# Designing a minibinder for a winged helix protein

The target is a winged helix DNA-binding protein from Robbsia andropogonis.

Target sequence: MKSQQDPCTTNPSPRAASRYVNFLQTAQGRAPDANLPALDPVEERLLQVIILKNVAGERLGVRDVIHDETLGSSSMLHRRITAMRKKGWLQLDNTEDARRKRVALTEAAMQYLDWLGSCILDAAQ

Starting binder: QTVEEKAERLFQLRLRRALTGTATAEEEEAEDQLFEEIYNEVDDDEMDAMWDAMDAGIEAALA

This is the structural model for those sequences.
């Protein structure tokens, strides 16, 4: 007996939004290799800003990052950078100025980003 | 006013906020102003150490 998988039940390709849903499902169902403590929403936004500044070639001194007007007060942001360092997401690298440090992602944070990228690639299939 | 005096004032504001659970807008602005003044006079390592010392003191008071 023939299956009722006829044309009426095989609709056209799903909307582009369905790939985003696939990404959410993939990320929820797959544990990352890096075991980093969770970030709160401000820390997640700050991580995104740091990543984007790095790609854009912008200055990544601690003082440059905490004066981003869109994220909050500079004292709160400085404390969040410290918390993210203690969680293993960020590190401070030396610069030619001994008084200044540069914000960088740790190897574990880069591995987490690689994992997210794999989730995106899987979801786009 | 010395960096040490500013740091003590910042610590007391942070401690009061931790004990009460709230801060007024004026207190929040004072915290930011003191942070900026201190950070202009210390390096990045010194600022981190100051936060660690303040956090330890606040944690002990809340224990």
């Amino acid at each position: 007996m023939k299956s009722q998988q006829d044309p009426c039940t095989t609709n056209p390709s799903p909307r582009a939004a369905s790939r985003y849903v696939n990404f959410l499902q993939t990320a929820q169902g797959r544990a990352p290799d890096a075991n980093l403590p969770a970030l709160d929403p401000v820390e997640e936004r700050l991580l995104q800003v740091i990543i984007l500044k790095n790609v854009a070639g912008e200055r990544l001194g601690v003082r440059d990052v905490i004066h981003d007007e869109t994220l909050g007060s500079s004292s709160m942001l400085h404390r969040r950078i410290t918390a993210m360092r203690k969680k293993g997401w960020l590190q401070l690298d030396n610069t030619e100025d001994a008084r200044r440090k540069r914000v960088a992602l740790t190897e574990a944070a880069m591995q987490y980003l690689d994992w997210l990228g794999s989730c995106i690639l899987d979801a786009a299939q | 006013q010395t960096v040490e005096e500013k740091a003590e004032r910042l610590f007391q504001l942070r401690l009061r906020r931790a004990l009460t659970g709230t801060a007024t807008a004026e207190e929040e602005e004072a915290e930011d102003q003191l942070f900026e003044e201190i950070y202009n006079e210390v390096d990045d390592d010194e600022m981190d150490a100051m936060w660690d010392a303040m956090d330890a003191g606040i944690e002990a008071a809340l224990a």

All structures and binding outcomes here come from computed models of the complex, not from measurement.

## 1. Mutant p.Tyr39Trp

Does p.Tyr39Trp loosen the binder's hold on the target? Yes, the predicted hold is greatly reduced. In the binder's second helix, Tyr39 rests against the target's Arg63, Ile66 and His78, with a backbone hydrogen bond to Arg63. Tryptophan keeps these and reaches Val62, but the binder's Trp51 loses its hydrogen bond to His78, and its Asp55 a salt bridge to Arg79. The larger ring may unsettle its surroundings.

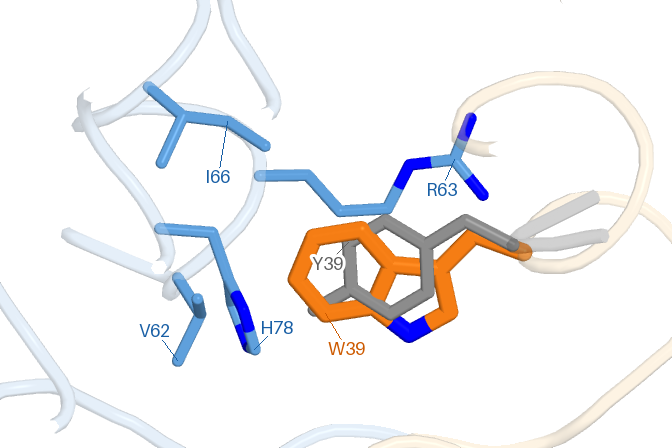
The p.Tyr39Trp site, old side chain in gray and new in orange, with target residues Val62, Arg63, Ile66 and His78 in blue. These views use one predicted model apiece and draw its polar contacts as dashes; some don't hold up in repeat predictions, and the text doesn't count them.

## 2. Mutant p.Val42Glu

Is p.Val42Glu a stronger or weaker binder than the working design, still the starting sequence? Much weaker, by prediction. Val42, in the loop between the binder's second and third helices, makes backbone hydrogen bonds to the target's Arg63 and Arg99. Glutamate keeps only the Arg63 bond and forms no salt bridge, so its charge apparently earns nothing despite the nearby arginines.

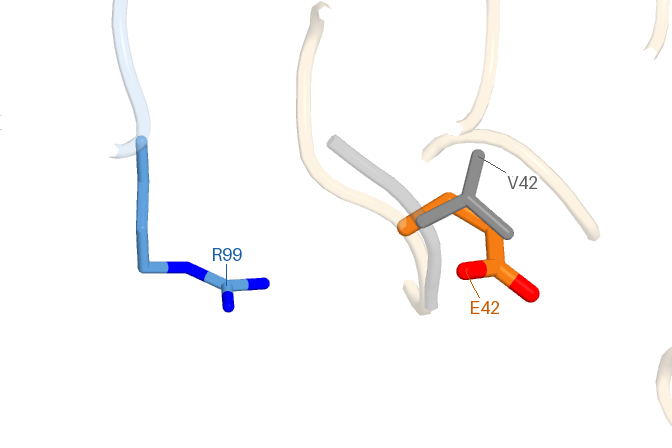
The p.Val42Glu mutation with target Arg99.

## 3. Mutant p.Glu36Tyr

Is p.Glu36Tyr an upgrade? No, a predicted downgrade. From the second helix, Glu36 hydrogen-bonds to the target's His67 and Ser74. With tyrosine the binder adopts a different pose, the new residue bonding to the target backbone at Val62 and Arg63 and lying against Arg63, Arg99 and Arg100. The glutamate's bonds probably help set the original orientation.

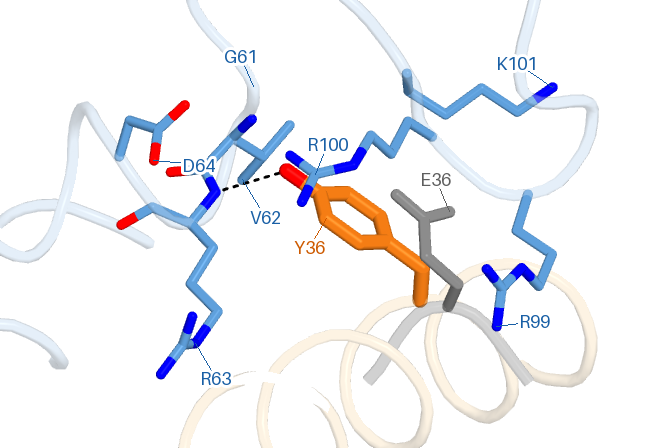
The p.Glu36Tyr mutation, with the old binder overlaid on the new pose, near target Val62, Arg63, Arg99 and Arg100.

## 4. Mutant p.Phe35Tyr

Does p.Phe35Tyr weaken the grip on the target? Yes, the modelled grip weakens sharply. Phe35, also in the second helix, nestles among the target's Ile66, Ser74, Ser75 and His78. Tyrosine stays there and adds a hydrogen bond to His78, but the binder's Asp32 loses its bonds to target Ser73 and Ser75. Accommodating the hydroxyl seems to cost more than it returns.

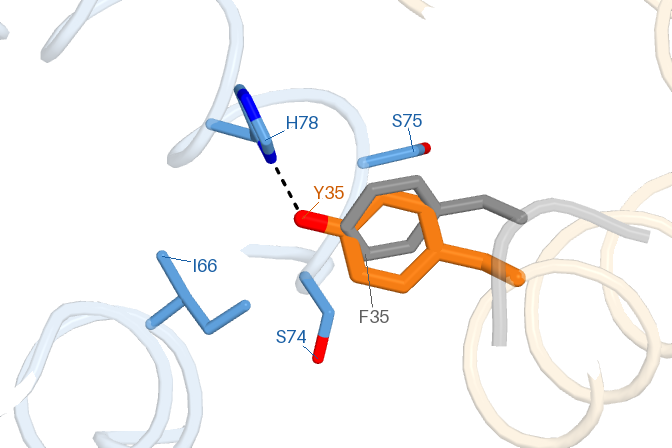
The p.Phe35Tyr mutation among target Ile66, Ser74, Ser75 and His78.

## 5. Mutant p.Arg14Asp

Does p.Arg14Asp bind more strongly or more weakly than the working design? Neither, it is predicted to be about on par. Arg14, in the binder's first helix, sits against the target's Arg79, one positive charge beside another. Aspartate turns that into a salt bridge, yet brings no clear benefit, perhaps because water screens the pairing.

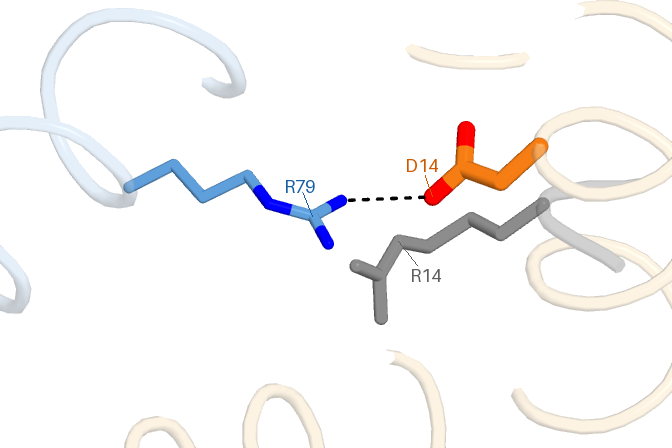
The p.Arg14Asp mutation with target Arg79.

## 6. Mutant p.Lys6Leu

Is p.Lys6Leu an improvement? Yes, a predicted upgrade, and it becomes the working design. Neither lysine nor leucine at this first-helix position keeps steady contact with the target. Elsewhere, the binder's Asp44 gains contacts with target His78 and Leu92, while its Asp55 loses the bridge to Arg79. Leucine might stabilize the binder's own fold, but the contacts leave the gain unexplained.

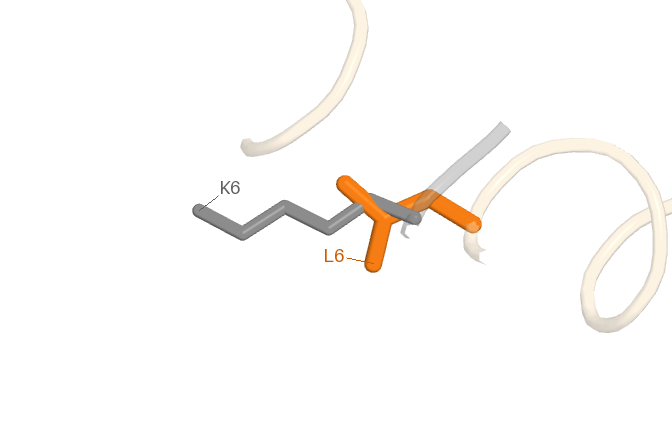
The p.Lys6Leu mutation, with no target residue close enough to draw.

## 7. Mutant p.Met47Leu

Does p.Met47Leu reduce how well the binder holds on? Yes, the computed hold drops steeply. Met47, in the third helix, leans on the target's His78, as does leucine. However, the binder's Asp44 loses touch with target Val62 and His78. Branched leucine may fit less comfortably than slender, flexible methionine.

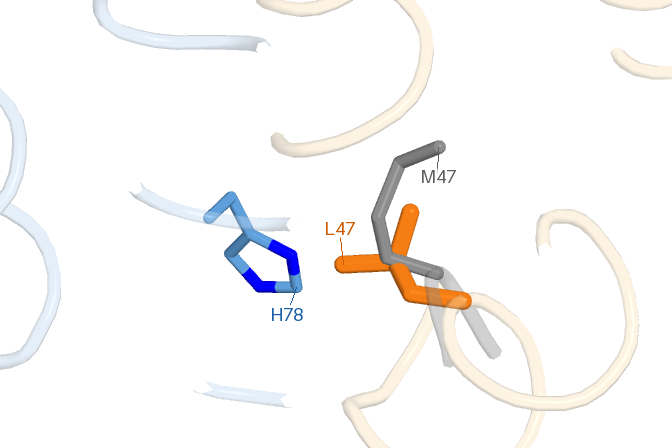
The p.Met47Leu mutation with target His78.

## 8. Mutant p.Arg14Tyr

Is p.Arg14Tyr stronger or weaker than the working design? Neither, predicted binding is much the same. Tyrosine removes the positive charge near the target's Arg79 and only grazes Ser75 and Arg79, while the binder's Asp55 regains its bridge to Arg79. With positive, negative and aromatic residues faring alike, position 14 appears to matter little.

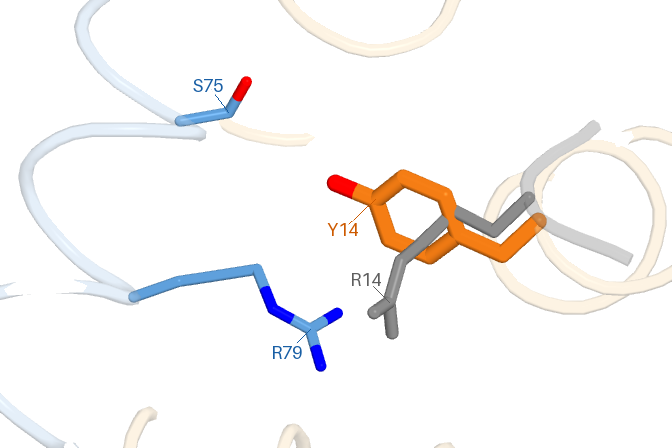
The p.Arg14Tyr mutation with target Ser75 and Arg79.

## 9. Mutant p.Tyr39Trp, with Leu6 present

Is p.Tyr39Trp an upgrade in this background? No, the models show a large downgrade. Tryptophan again keeps tyrosine's contacts and adds the target's Val62. The binder's Asp44 leaves target Val62, His78 and Leu92 for Arg99 and Arg100. A similar result in both backgrounds suggests that the ring is too bulky here.

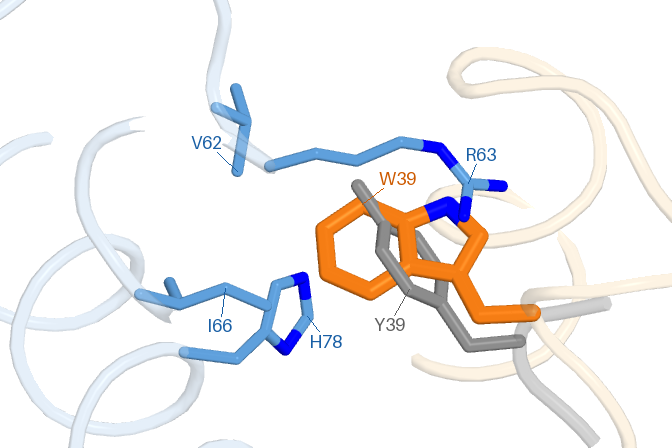
The p.Tyr39Trp mutation among target Val62, Arg63, Ile66 and His78.

## 10. Mutant p.Phe35Trp

Does p.Phe35Trp loosen the hold? Yes, the predicted hold is far weaker. Of phenylalanine's target partners, tryptophan retains only His78, to which it also hydrogen-bonds, and gives up Ile66, Ser74 and Ser75. The double ring probably cannot settle into the space that phenylalanine fills.

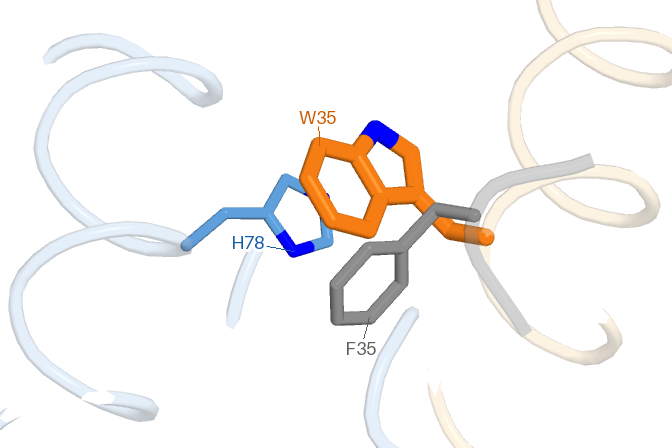
The p.Phe35Trp mutation, with the old binder overlaid on the new pose, beside target His78.

## 11. Mutant p.Phe35Gln

Is p.Phe35Gln a stronger or weaker binder than the working design? Far weaker, according to the prediction. The models find no reliable placement for this mutant, so its contacts cannot be described. Flexible, polar glutamine presumably cannot replace the flat, nonpolar face that phenylalanine presents to the target's Ile66 and His78.

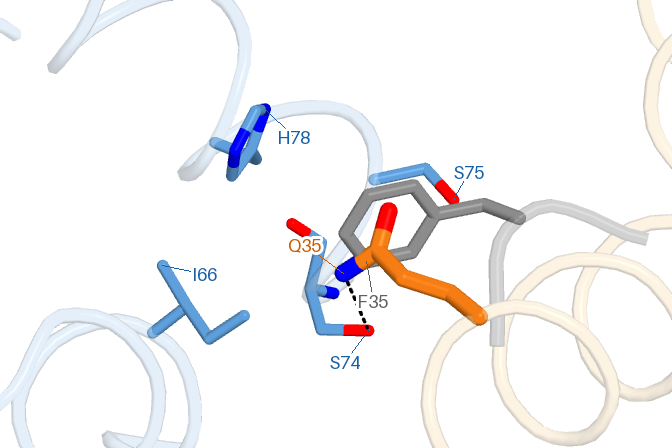
The p.Phe35Gln site with target Ile66, Ser74, Ser75 and His78.

## 12. Mutant p.Phe35Tyr, with Leu6 present

Is p.Phe35Tyr an upgrade here? No, a steep predicted downgrade. Tyrosine again preserves phenylalanine's contacts and hydrogen-bonds to the target's His78, while the binder's Tyr39 and Asp44 both lose their contact with that histidine. Taken together, the mutants at position 35 suggest a site particular about both size and polarity.

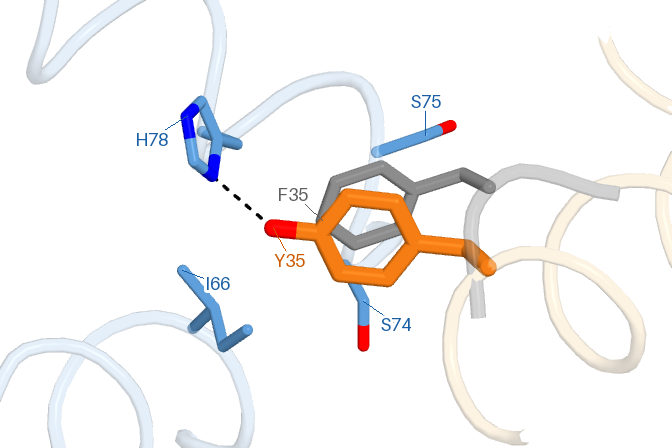
The p.Phe35Tyr mutation surrounded by target Ile66, Ser74, Ser75 and His78.

## 13. Mutant p.Met47Tyr

Does p.Met47Tyr weaken the binder's grip? Yes, the computed grip is much reduced. Tyrosine touches the target's His78 as methionine does, but the binder's Tyr39 loses His78 and its Asp44 loses Val62. A new salt bridge from binder Glu31 to target Arg79 does not compensate. As with leucine, a less adaptable shape may disturb the neighbors.

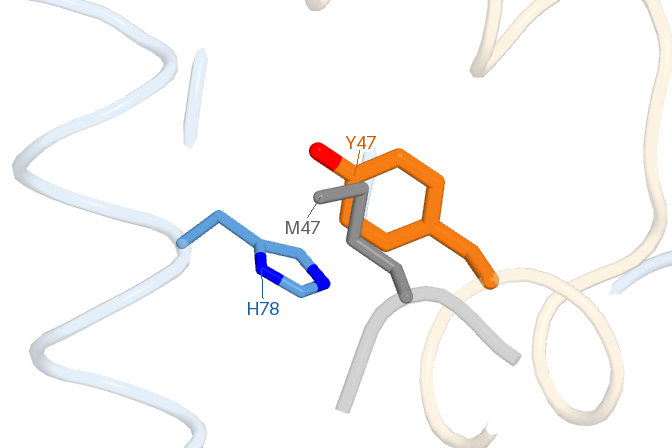
The p.Met47Tyr mutation with target His78.

## 14. Mutant p.Asp44Tyr

Does p.Asp44Tyr bind more strongly or more weakly than the working design? Neither, the two are about level in the models. At the start of the third helix, Asp44 touches the target's Val62 and Leu92 and hydrogen-bonds to His78. Tyrosine lies against those same residues and bonds to Thr82 instead. There seems to be room for a ring, and the exchange comes out roughly even.

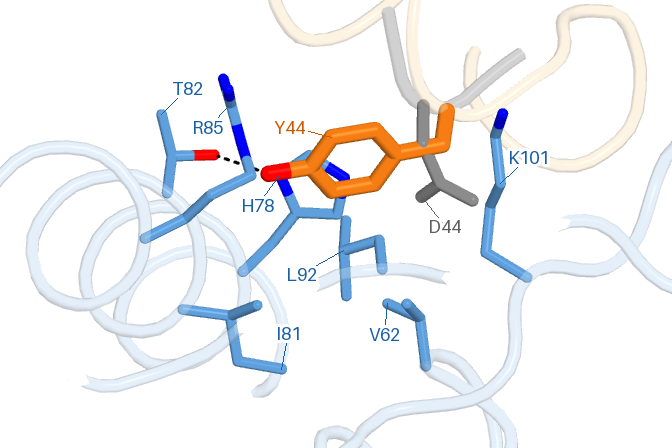
The p.Asp44Tyr mutation near target Val62, His78, Thr82 and Leu92.

## 15. Mutant p.Asp48His

Is p.Asp48His an improvement? No, a major predicted downgrade. Asp48, in the third helix, hydrogen-bonds to the target's Thr82 and forms a salt bridge with Arg85. Histidine gives up both and rests against His78 and Leu92. A small carboxylate probably suits this polar, positive patch better than a mostly neutral ring.

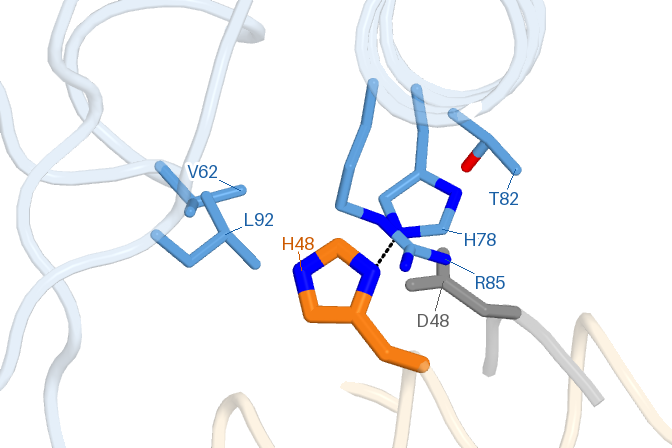
The p.Asp48His mutation near target His78, Thr82, Arg85 and Leu92.

## 16. Mutant p.Tyr39Leu

Does p.Tyr39Leu reduce the hold on the target? No, the predicted hold becomes firmer, and this mutation joins Leu6 in the working design. Leucine keeps the backbone bond and side-chain contact with the target's Arg63 but no longer reaches Ile66 or His78. In the binder's loop, Val42 regains its bond to Arg63 and Asp43 its contact with Arg99. Given the tryptophan results, less bulk may let this region settle more easily.

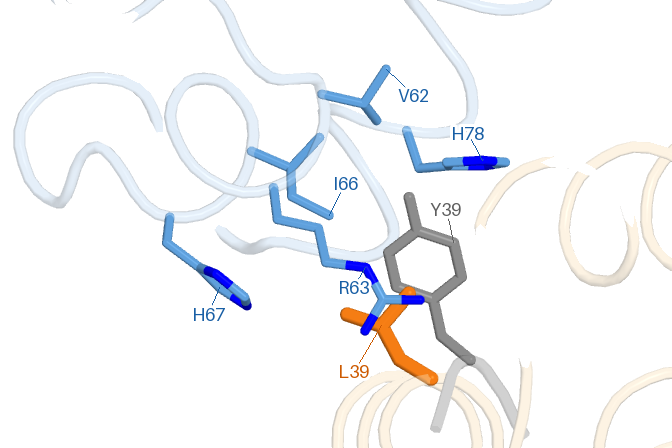
The p.Tyr39Leu mutation near target Arg63, Ile66 and His78.

## 17. Mutant p.Asp32Glu

Is p.Asp32Glu stronger or weaker than the new working design? Weaker, by prediction. Asp32, in the second helix, hydrogen-bonds to the target's Ser73 and Ser75. Glutamate bonds to both too, but the binder's Asp48 loses its bond to His78, and its Trp51 loses contact with Thr82. The longer side chain may shift how the binder sits.

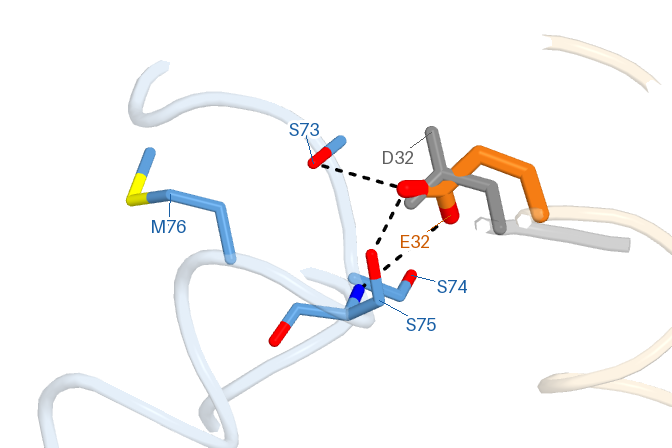
The p.Asp32Glu mutation beside target Ser73, Ser74, Ser75 and Met76.

## 18. Mutant p.Asp43Ser

Is p.Asp43Ser an upgrade? No, the models make it a downgrade. Both residues touch the target's Arg99 from the binder's loop, so the local contacts explain little. Here too, binder Asp48 and Trp51 lose target His78 and Thr82, respectively. Removing a negative charge beside an arginine-rich loop could contribute.

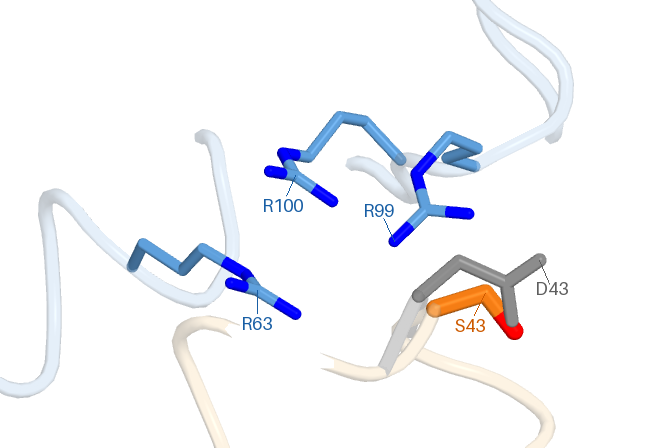
The p.Asp43Ser mutation near target Arg63, Arg99 and Arg100.

## 19. Mutant p.Met47Ser

Does p.Met47Ser loosen the binder's hold? Yes, the predicted hold falls sharply. Met47 now only brushes the target's His78, and serine makes no lasting target contact. Yet the binder's Asp32, Asp48 and Trp51 lose contacts with target Ser75, His78 and Arg79, respectively. Considering leucine and tyrosine too, methionine's length and flexibility may support the arrangement around it.

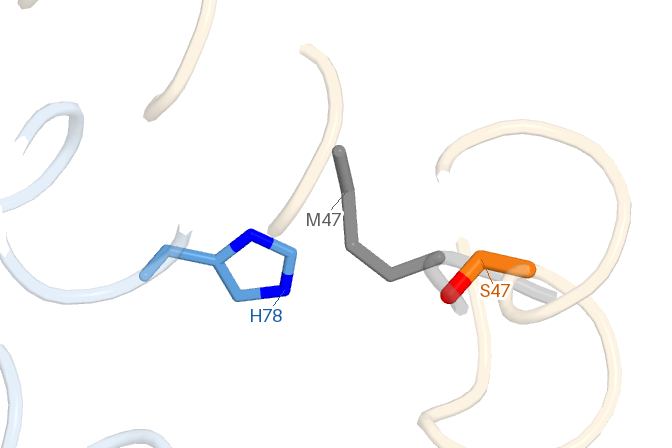
The p.Met47Ser mutation with target His78.

## What this target wants from a binder

The best design overall is p.Lys6Leu/p.Tyr39Leu, predicted to bind far better than the start, with a confidently modelled interface.

Its sequence: QTVEELAERLFQLRLRRALTGTATAEEEEAEDQLFEEILNEVDDDEMDAMWDAMDAGIEAALA

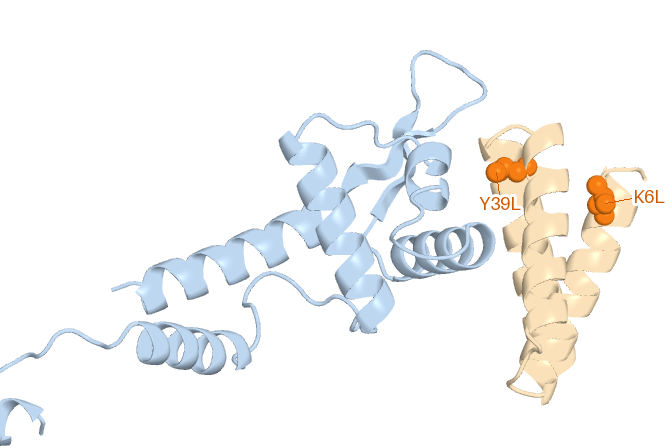
The whole final complex, target in pale blue and binder in pale orange, with the side chains of Leu6 and Leu39 as orange spheres.

The predictions favor an interface carried by the binder's second and third helices and their connecting loop. In the second helix, they favor phenylalanine at 35, against the target's Ile66, Ser74, Ser75 and His78. Flanking it are a short acid at 32 for target Ser73 and Ser75, and glutamate at 36 for His67 and Ser74. At 39, a medium-sized nonpolar leucine against target Arg63 fares better than either ring tested.

Further along the binder, the models prefer valine at 42, aspartate at 43 and 48, and flexible methionine at 47. In the best design, Asp48 bonds to target His78, and Trp51 covers His78, Arg79 and Thr82. Binder acids also meet the target's positive charges: Asp44 pairs with Arg63, Asp45 with Lys101, and Asp52 and Asp55 with Lys86. Positions 45, 51, 52 and 55 go unmutated, so their importance is only inferred. Positions 14 and 44 tolerate the changes tried, while leucine at 6 helps away from the interface.

The predictions argue against extra bulk at binder positions 35 and 39, polar groups at 35, glutamate at 32 or 42, and giving up Met47 or the acids at 36, 43 and 48. A new hydrogen bond or salt bridge is not enough by itself: the models seem to favor side chains that fit comfortably among their neighbors.